The target is a tetratrico peptide repeat group 5 domain-containing protein from Bacilli, or possibly one domain of it.

Target sequence: MSSEELEDALLGLGSTYRTLGEYEKSKQIFLKGMETYPDNKAIQTFYAMTLYNLKEHSKAMEILLNCLTETTKDPAILSYRKAIDFYSNQLDRLWK

Starting minibinder sequence: SDKELLYELFKQSSEAGVKFAEKFMGPEAPERLKKRVKKIEKALEENPENALSAMAKLIARIFRFFFRSLRRQ

This is the structural model for those sequences.
């Protein structure tokens, strides 16, 4: 089996469970996908969508912000990478 | 192992795929998928390596159809 076939299967199954409303099953598949293929940003992105459905919104945003800074070629976004990384894991913090 | 992961993925994909077909694809699609799943299950006893390849292709085909369905929604 090629790794590409397994990556596609994990991504597709997790997305199918999410579309069926089986969010915990979707989460477990995407967790397995990220354990096996930690550099696959598509798996991370769909995992974040499932987390959103599970009301884990801050974690979903953190994952997507990390994916953004890791994959972007936009120089404006890159110039703020340190700031985005600083905020990404403390989105629940209230600022006065 | 990789073989244990693929067997588990096959079982889950077959079940989820049938549910998806029942919900989104009309009554004949789930029955066609069930028949293909049964053929692959039988082939696993005779030639597991070829059956593993067929399982991976079936999984990929289900999910390509899933994405195509979403475009129409």
């Amino acid at each position: 089996m090629s790794s590409e076939e397994l990556e596609d299967a994990l991504l597709g199954l997790g997305s199918t469970y999410r579309t069926l409303g089986e969010y915990e099953k979707s989460k477990q598949i995407f967790l397995k996908g990220m354990e096996t293929y930690p550099d696959n940003k598509a798996i991370q992105t769909f995992y974040a969508m499932t987390l959103y459905n599970l009301k884990e919104h801050s974690k979903a945003m953190e994952i997507l912000l990390n994916c953004l800074t890791e994959t972007t070629k936009d120089p404006a976004i890159l110039s703020y990478r340190k700031a985005i990384d600083f905020y990404s894991n403390q989105l629940d913090r209230l600022w006065k | 192992s990789d073989k244990e992961l693929l067997y588990e993925l096959f079982k889950q994909s077959s079940e989820a795929g049938v549910k998806f077909a029942e919900k989104f694809m009309g009554p004949e699609a789930p029955e066609r998928l069930k028949k293909r799943v049964k053929k692959i299950e039988k082939a696993l006893e005779e030639n597991p390596e070829n059956a593993l390849s067929a399982m991976a292709k079936l999984i990929a085909r289900i999910f390509r159809f899933f994405f195509r369905s979403l475009r129409r929604q």

All structures and binding effects here are computed predictions, not measurements.

## Step 1: F20V, L52F and F66G

In the starting binder, F20 rests against the target's T16 and T19, F66 also reaches T19, and L52 has no lasting target contact. Engineered in together, F20V, L52F and F66G are predicted to loosen binding, so the start remains the working design.

V20 shifts to the target's L20, while F52 and G66 make no stable contact. Glycine removes a side chain from the interface and tends to destabilize helices, which may contribute.

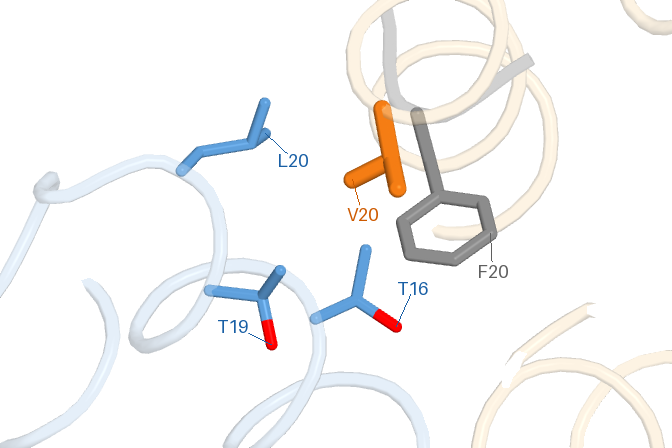
F20V beside the target's T16, T19 and L20, with the old side chain gray, the new one orange and target residues blue. In every panel, a dashed line is a polar contact in that particular model; some don't hold up in repeat predictions, and the text doesn't count them.

## Step 2: Q12E and I59L

The binder's Q12 lies against the target's Y17 and hydrogen-bonds to it, while I59 sits on the target's A9. For predicted binding, Q12E with I59L is neither a gain nor a loss, and the pair is not kept.

Both new residues only graze the target, E12 at L13, Y17 and I29, and L59 at A9 and L13. Their similarity in size to the originals may be why they are tolerated.

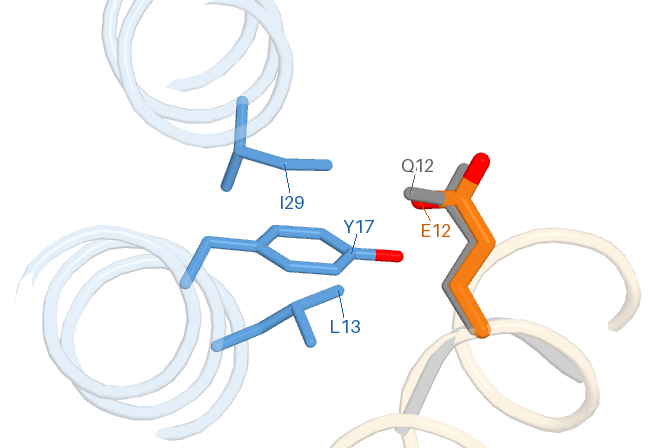
Q12E with the target's L13, Y17 and I29.

## Step 3: F24H and F63D

F24 touches the target's T19, and F63 covers its G12, L13 and T16. Grafting F24H and F63D onto the working design loosens its predicted grip, and both are discarded.

The variant cannot be placed reliably on the target. Aspartate may be costly here, since it would bring a charge against an uncharged patch, but the histidine could also be responsible.

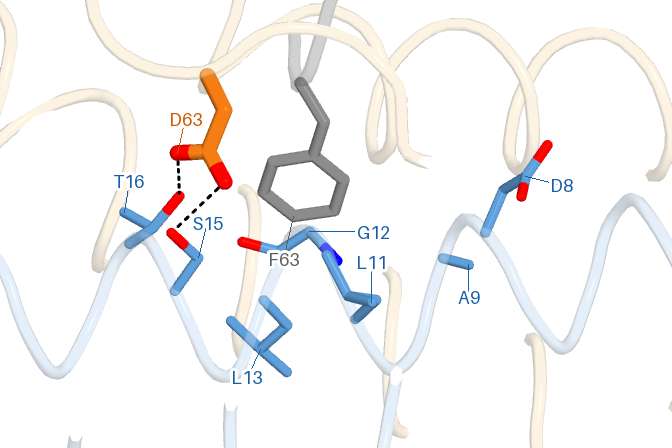
F63D and the target helix around G12, L13 and T16.

## Step 4: L5F, L6M and F20W

The binder's L5 leans on the target's K32, its L6 on M1, and its F20 on T16 and T19. Introduced together, L5F, L6M and F20W are expected to preserve binding, and the working design stays as it is.

F5 touches the target's L6 and K32, M6 stays on M1, and W20 keeps T16 while hydrogen-bonding to T19. Elsewhere the binder's I59 and F67 gain contacts and its L9 and F24 lose them, so the changes may cancel out.

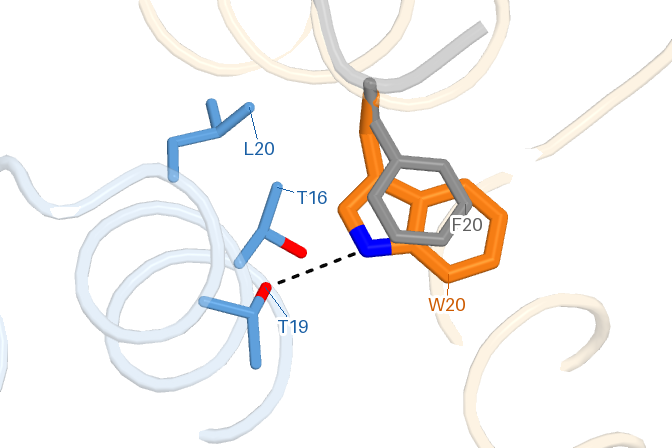
F20W near the target's T16, T19 and L20.

## Step 5: K19M and K23I

The binder's K19 lies along the target's L20 and forms a salt bridge with E22, though the target's positive K25 is also close. K23 just brushes L20. In terms of modelled binding, K19M with K23I is a step backward, and neither is retained.

M19 and I23 touch L20 much as the lysines did, but the salt bridge is gone. That suggests the attraction to E22 outweighs any repulsion from K25.

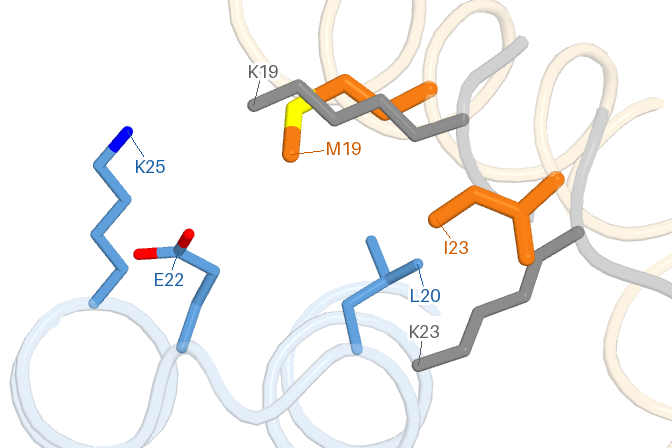
K19M and K23I with the target's L20, E22 and K25.

## Step 6: F20A, A56L and F63N

F20 contacts the target's T16 and T19, A56 its M1, and F63 its G12, L13 and T16. Grafting on F20A, A56L and F63N greatly improves the predicted grip, and this becomes the working design.

L56 reaches the target's E5 as well as M1, N63 sits on G12, and A20 only skims T16 and L20. The binder's D2 gains the target's L6, while F24 leaves T19. Glycine leaves its helix backbone exposed, so a compact, neutral polar neighbor may suit G12, and shedding two rings may let the helices settle together. No single substitution can be given the credit.

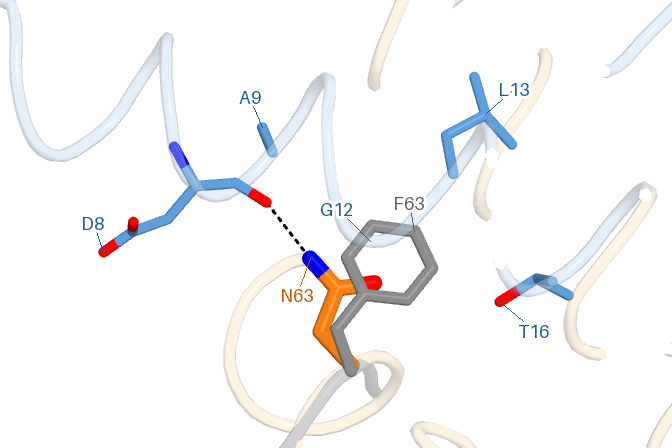
F63N facing the target's D8, A9, G12, L13 and T16.

## Step 7: K23R and I40V

K23 makes glancing contact with the target's T19 and L20, while I40, on the binder's second helix, has no regular target partner. Built into the working design, K23R and I40V are predicted to tighten binding, and both carry forward.

R23 lies against the target's L20 and hydrogen-bonds to its backbone, a job that suits arginine's long reach and several donors. V40 stays out of contact. The arginine offers the more visible explanation, though it is not tested alone.

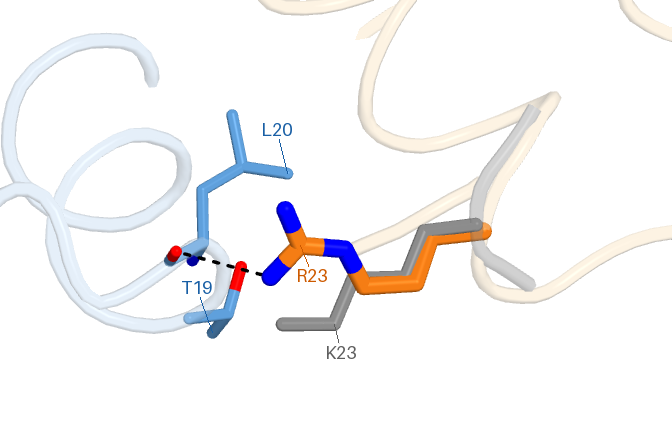
K23R next to the target's T19 and L20.

## Step 8: L5F, Q12I and A16R

L5 now touches the target's L10 and K32. Q12 rests on its L13 and hydrogen-bonds to Y17, which the binder's A16 also contacts. For predicted binding, L5F, Q12I and A16R together are a large step backward and are dropped.

No dependable binding arrangement emerges. Isoleucine cannot make glutamine's hydrogen bond, and arginine may crowd Y17 where alanine fitted.

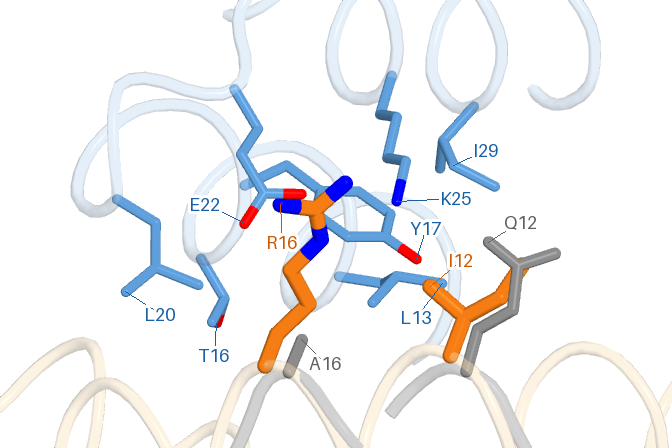
Q12I and A16R, with the variant laid onto the earlier design's pose, near the target's L13, Y17 and L20.

## Step 9: L5A, F24Y and R72K

L5 spans the target's L10 and K32, F24 is back against T19, and R72 has no persistent contact. Adding L5A, F24Y and R72K sharply loosens the computed grip, so the working design is unchanged.

Y24 keeps T19 and adds a hydrogen bond to its backbone, but A5 and K72 hold nothing on the target. The binder also loses D2's contact and Q12's bond to Y17. The new hydrogen bond apparently cannot offset a weaker hold along the first helix.

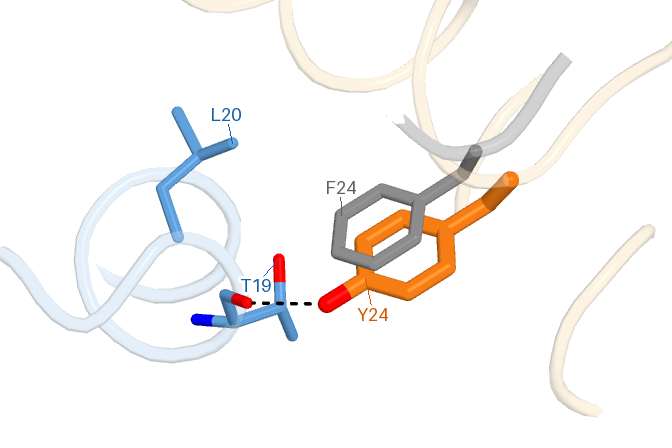
F24Y beside the target's T19 and L20.

## Step 10: D2N, K19I and N63Y

D2 touches the target's L6, and K19 pairs with E22 while lying on L20. N63 sits on G12, here also hydrogen-bonding to the backbone of the target's D8. Engineered in together, D2N, K19I and N63Y are expected to weaken binding greatly and are set aside.

The nonpolar contacts survive, but the salt bridge and the backbone hydrogen bond do not. Their loss could explain the result, as could the return of a bulky ring over G12.

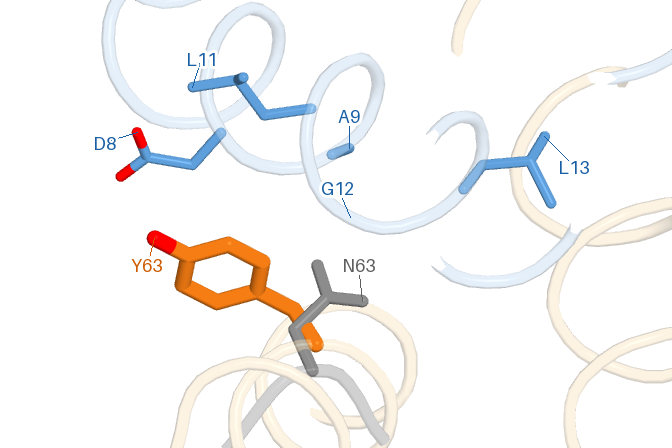
N63Y with the target's D8, A9 and G12.

## Step 11: K3E, I59M and I62L

K3 lightly touches the target's M1, I59 rests on A9, and I62 has no consistent target contact. In terms of predicted binding, K3E, I59M and I62L are a major setback, and none is kept.

M59 still meets A9, E3 and L62 have no stable partner, and D2 slips off the target's L6. These modest changes do not explain so large a drop.

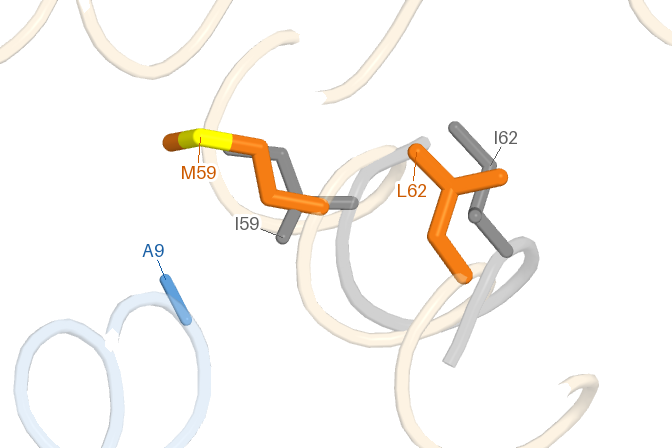
I59M and I62L with the target's A9.

## Step 12: D2L, L5N and L6Y

The binder's D2 and L6 both touch the target's L6, with the binder's L6 also on M1 and its L5 on L10 and K32. Grafting on D2L, L5N and L6Y greatly weakens the modelled grip, and the variant is discarded.

Y6 keeps both partners, but L2 and N5 disengage. N63 gains a hydrogen bond to the backbone of the target's A9, while Q12 loses its bond to Y17 and L56 leaves E5. As in step 9, removing leucine from position 5 may unseat the first helix.

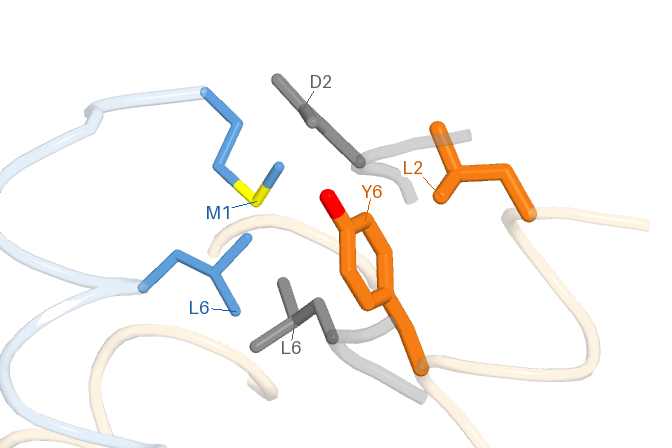
L6Y and D2L near the target's M1 and L6.

## Step 13: D2L, N47H and L70P

D2 contacts the target's L6, whereas N47, in a loop, and L70, in the third helix, have no firm target contact. Introduced together, D2L, N47H and L70P are predicted to loosen binding severely, so the working design stands.

L2 moves to the target's M1, H47 and P70 stay out of contact, and N63 again bonds to A9's backbone. Proline may disrupt the third helix, although D2L is common to this loss and the previous one.

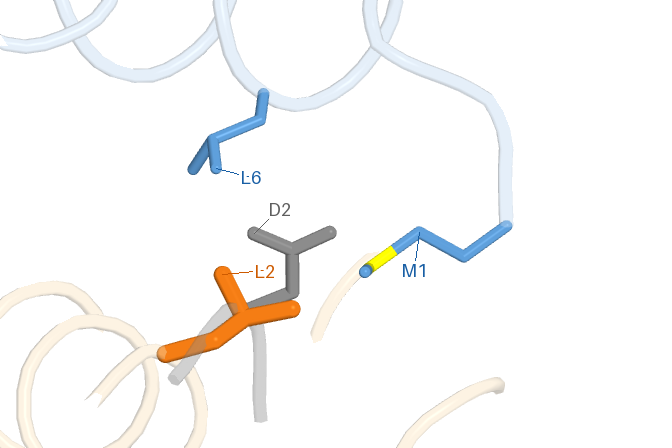
D2L with the target's M1 and L6.

## Step 14: Q12V

Q12 lies on the target's L13 and hydrogen-bonds to Y17. For computed binding, Q12V alone is a large step backward and is not adopted.

As with the earlier isoleucine variant, the placement on the target becomes uncertain. Both residues are nonpolar and branch near the backbone, whereas glutamate was tolerated in step 2. The position seems to need a longer, flexible side chain with a polar tip.

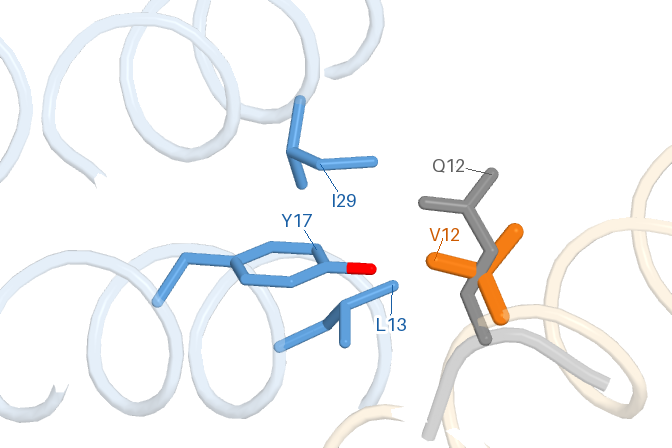
Q12V among the target's L13, Y17 and I29.

## Step 15: F66I

F66 touched the target's T19 at the start but has no sustained contact in the working design. Grafting on F66I improves the predicted grip, and the substitution carries forward.

I66 settles against the target's T16, and the binder's L70 now reaches T19, although F67 leaves the target's S15. A compact hydrophobic side chain probably fits against the threonine better than a ring does.

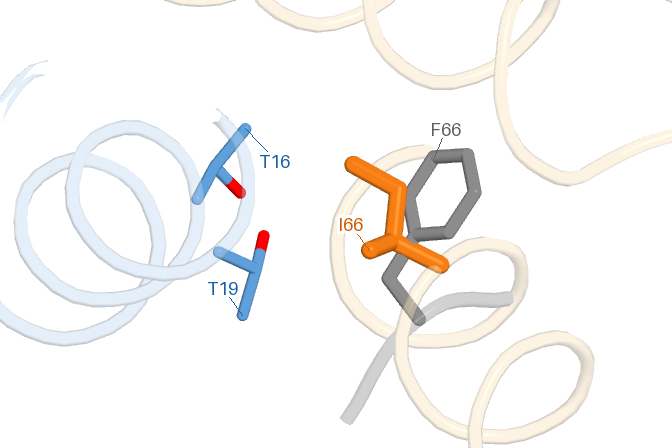
F66I near the target's T16 and T19.

## Step 16: S13I

The binder's S13 only grazes the target's L13. Engineered into the working design, S13I is expected to loosen binding, so the serine stays.

I13 makes fuller contact with L13, the binder's E15 gains bonds to Y17 and K25, and I59 reaches M1. However, D2 loses the target's L6, the binder's L6 loses M1, and Q12 comes off L13. The added bulk may shift the first helix out of its seat.

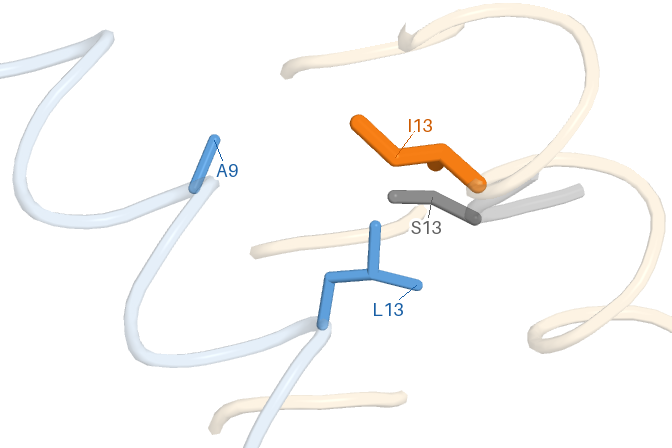
S13I beside the target's A9 and L13.

## Step 17: L9S and N63T

The binder's L9 meets the target's L10, and N63 sits over G12. In terms of predicted binding, L9S with N63T is a steep decline, and the pair is dropped.

The variant finds no well-defined position on the target. Serine gives up a leucine-to-leucine contact, and threonine branches where asparagine does not, so either could contribute.

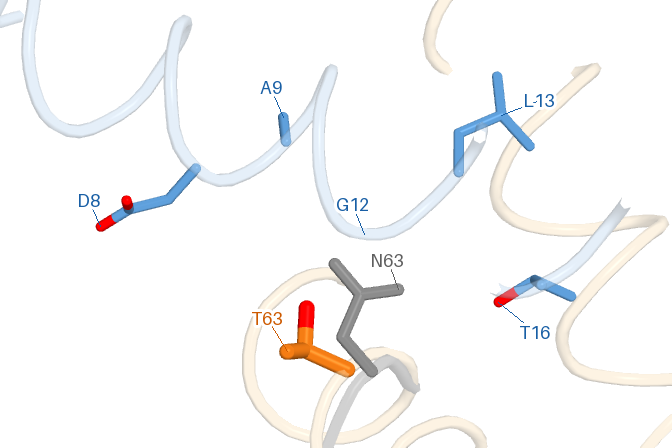
N63T, with the variant laid onto the earlier design's pose, near the target's D8, A9 and G12.

## Step 18: L5F

L5 touches the target's L10 and K32. Grafting L5F alone onto the working design greatly loosens its modelled grip, and the leucine is retained.

F5 keeps K32 but trades L10 for the target's L6, while D2 loses L6 and I66 loses T16. The ring seems to displace the binder from its current fit. The same substitution was tolerated in step 4, but with different companions and before L5 engaged L10.

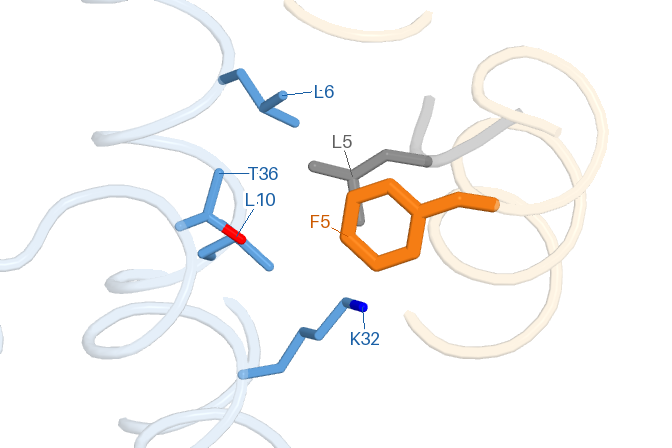
L5F with the target's L6, L10, K32 and T36.

## Step 19: I66Y

I66 rests against the target's T16. Built into the working design, I66Y is predicted to weaken binding and is not kept.

Y66 touches T16 and T19 and hydrogen-bonds to T19, and F67 gains the target's G12 and S15, while F24 loses T19. Despite the additions, tyrosine, like phenylalanine, fares worse than isoleucine, suggesting that a ring is too bulky here.

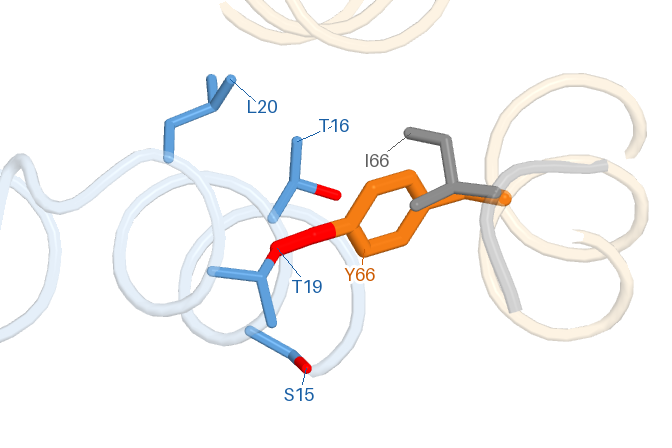
I66Y near the target's S15, T16, T19 and L20.

## What this target wants

The best design is the one from step 15, carrying F20A, K23R, I40V, A56L, F63N and F66I. It is predicted to bind far better than the start, with a confidently modelled interface.

Final sequence: SDKELLYELFKQSSEAGVKAAERFMGPEAPERLKKRVKKVEKALEENPENALSAMLKLIARINRFIFRSLRRQ

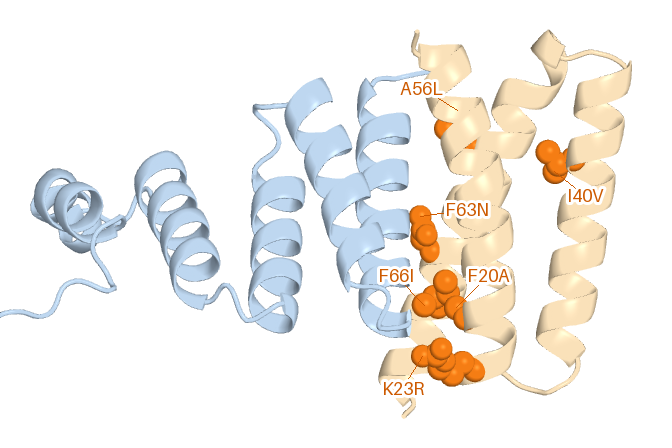
The final complex, with the target pale blue, the binder pale orange and side chains that differ from the start as orange spheres.

On the binder's first helix, the predictions favor leucines at 5, 6 and 9 against the target's M1, L6, L10 and K32, with D2 alongside. They favor glutamine at 12 for Y17, small residues at 13 and 16, lysine at 19 for E22, and arginine at 23 for the backbone of L20, with F24 on T19.

On the third helix, they favor aliphatic side chains: L56 on the target's M1 and E5, I59 on A9, I66 on T16 and L70 on T19. Compact, neutral N63 sits over G12. Positions 5, 12, 13 and 66 have the clearest evidence, because each was changed alone.

The predictions argue against rings at 5 and 66, branched hydrophobic residues at 12 and 13 and, less firmly, losing the charge at 19 or putting glycine or proline in the third helix. Overall they favor side chains sized to keep both helices seated, since an extra contact often comes at the cost of others.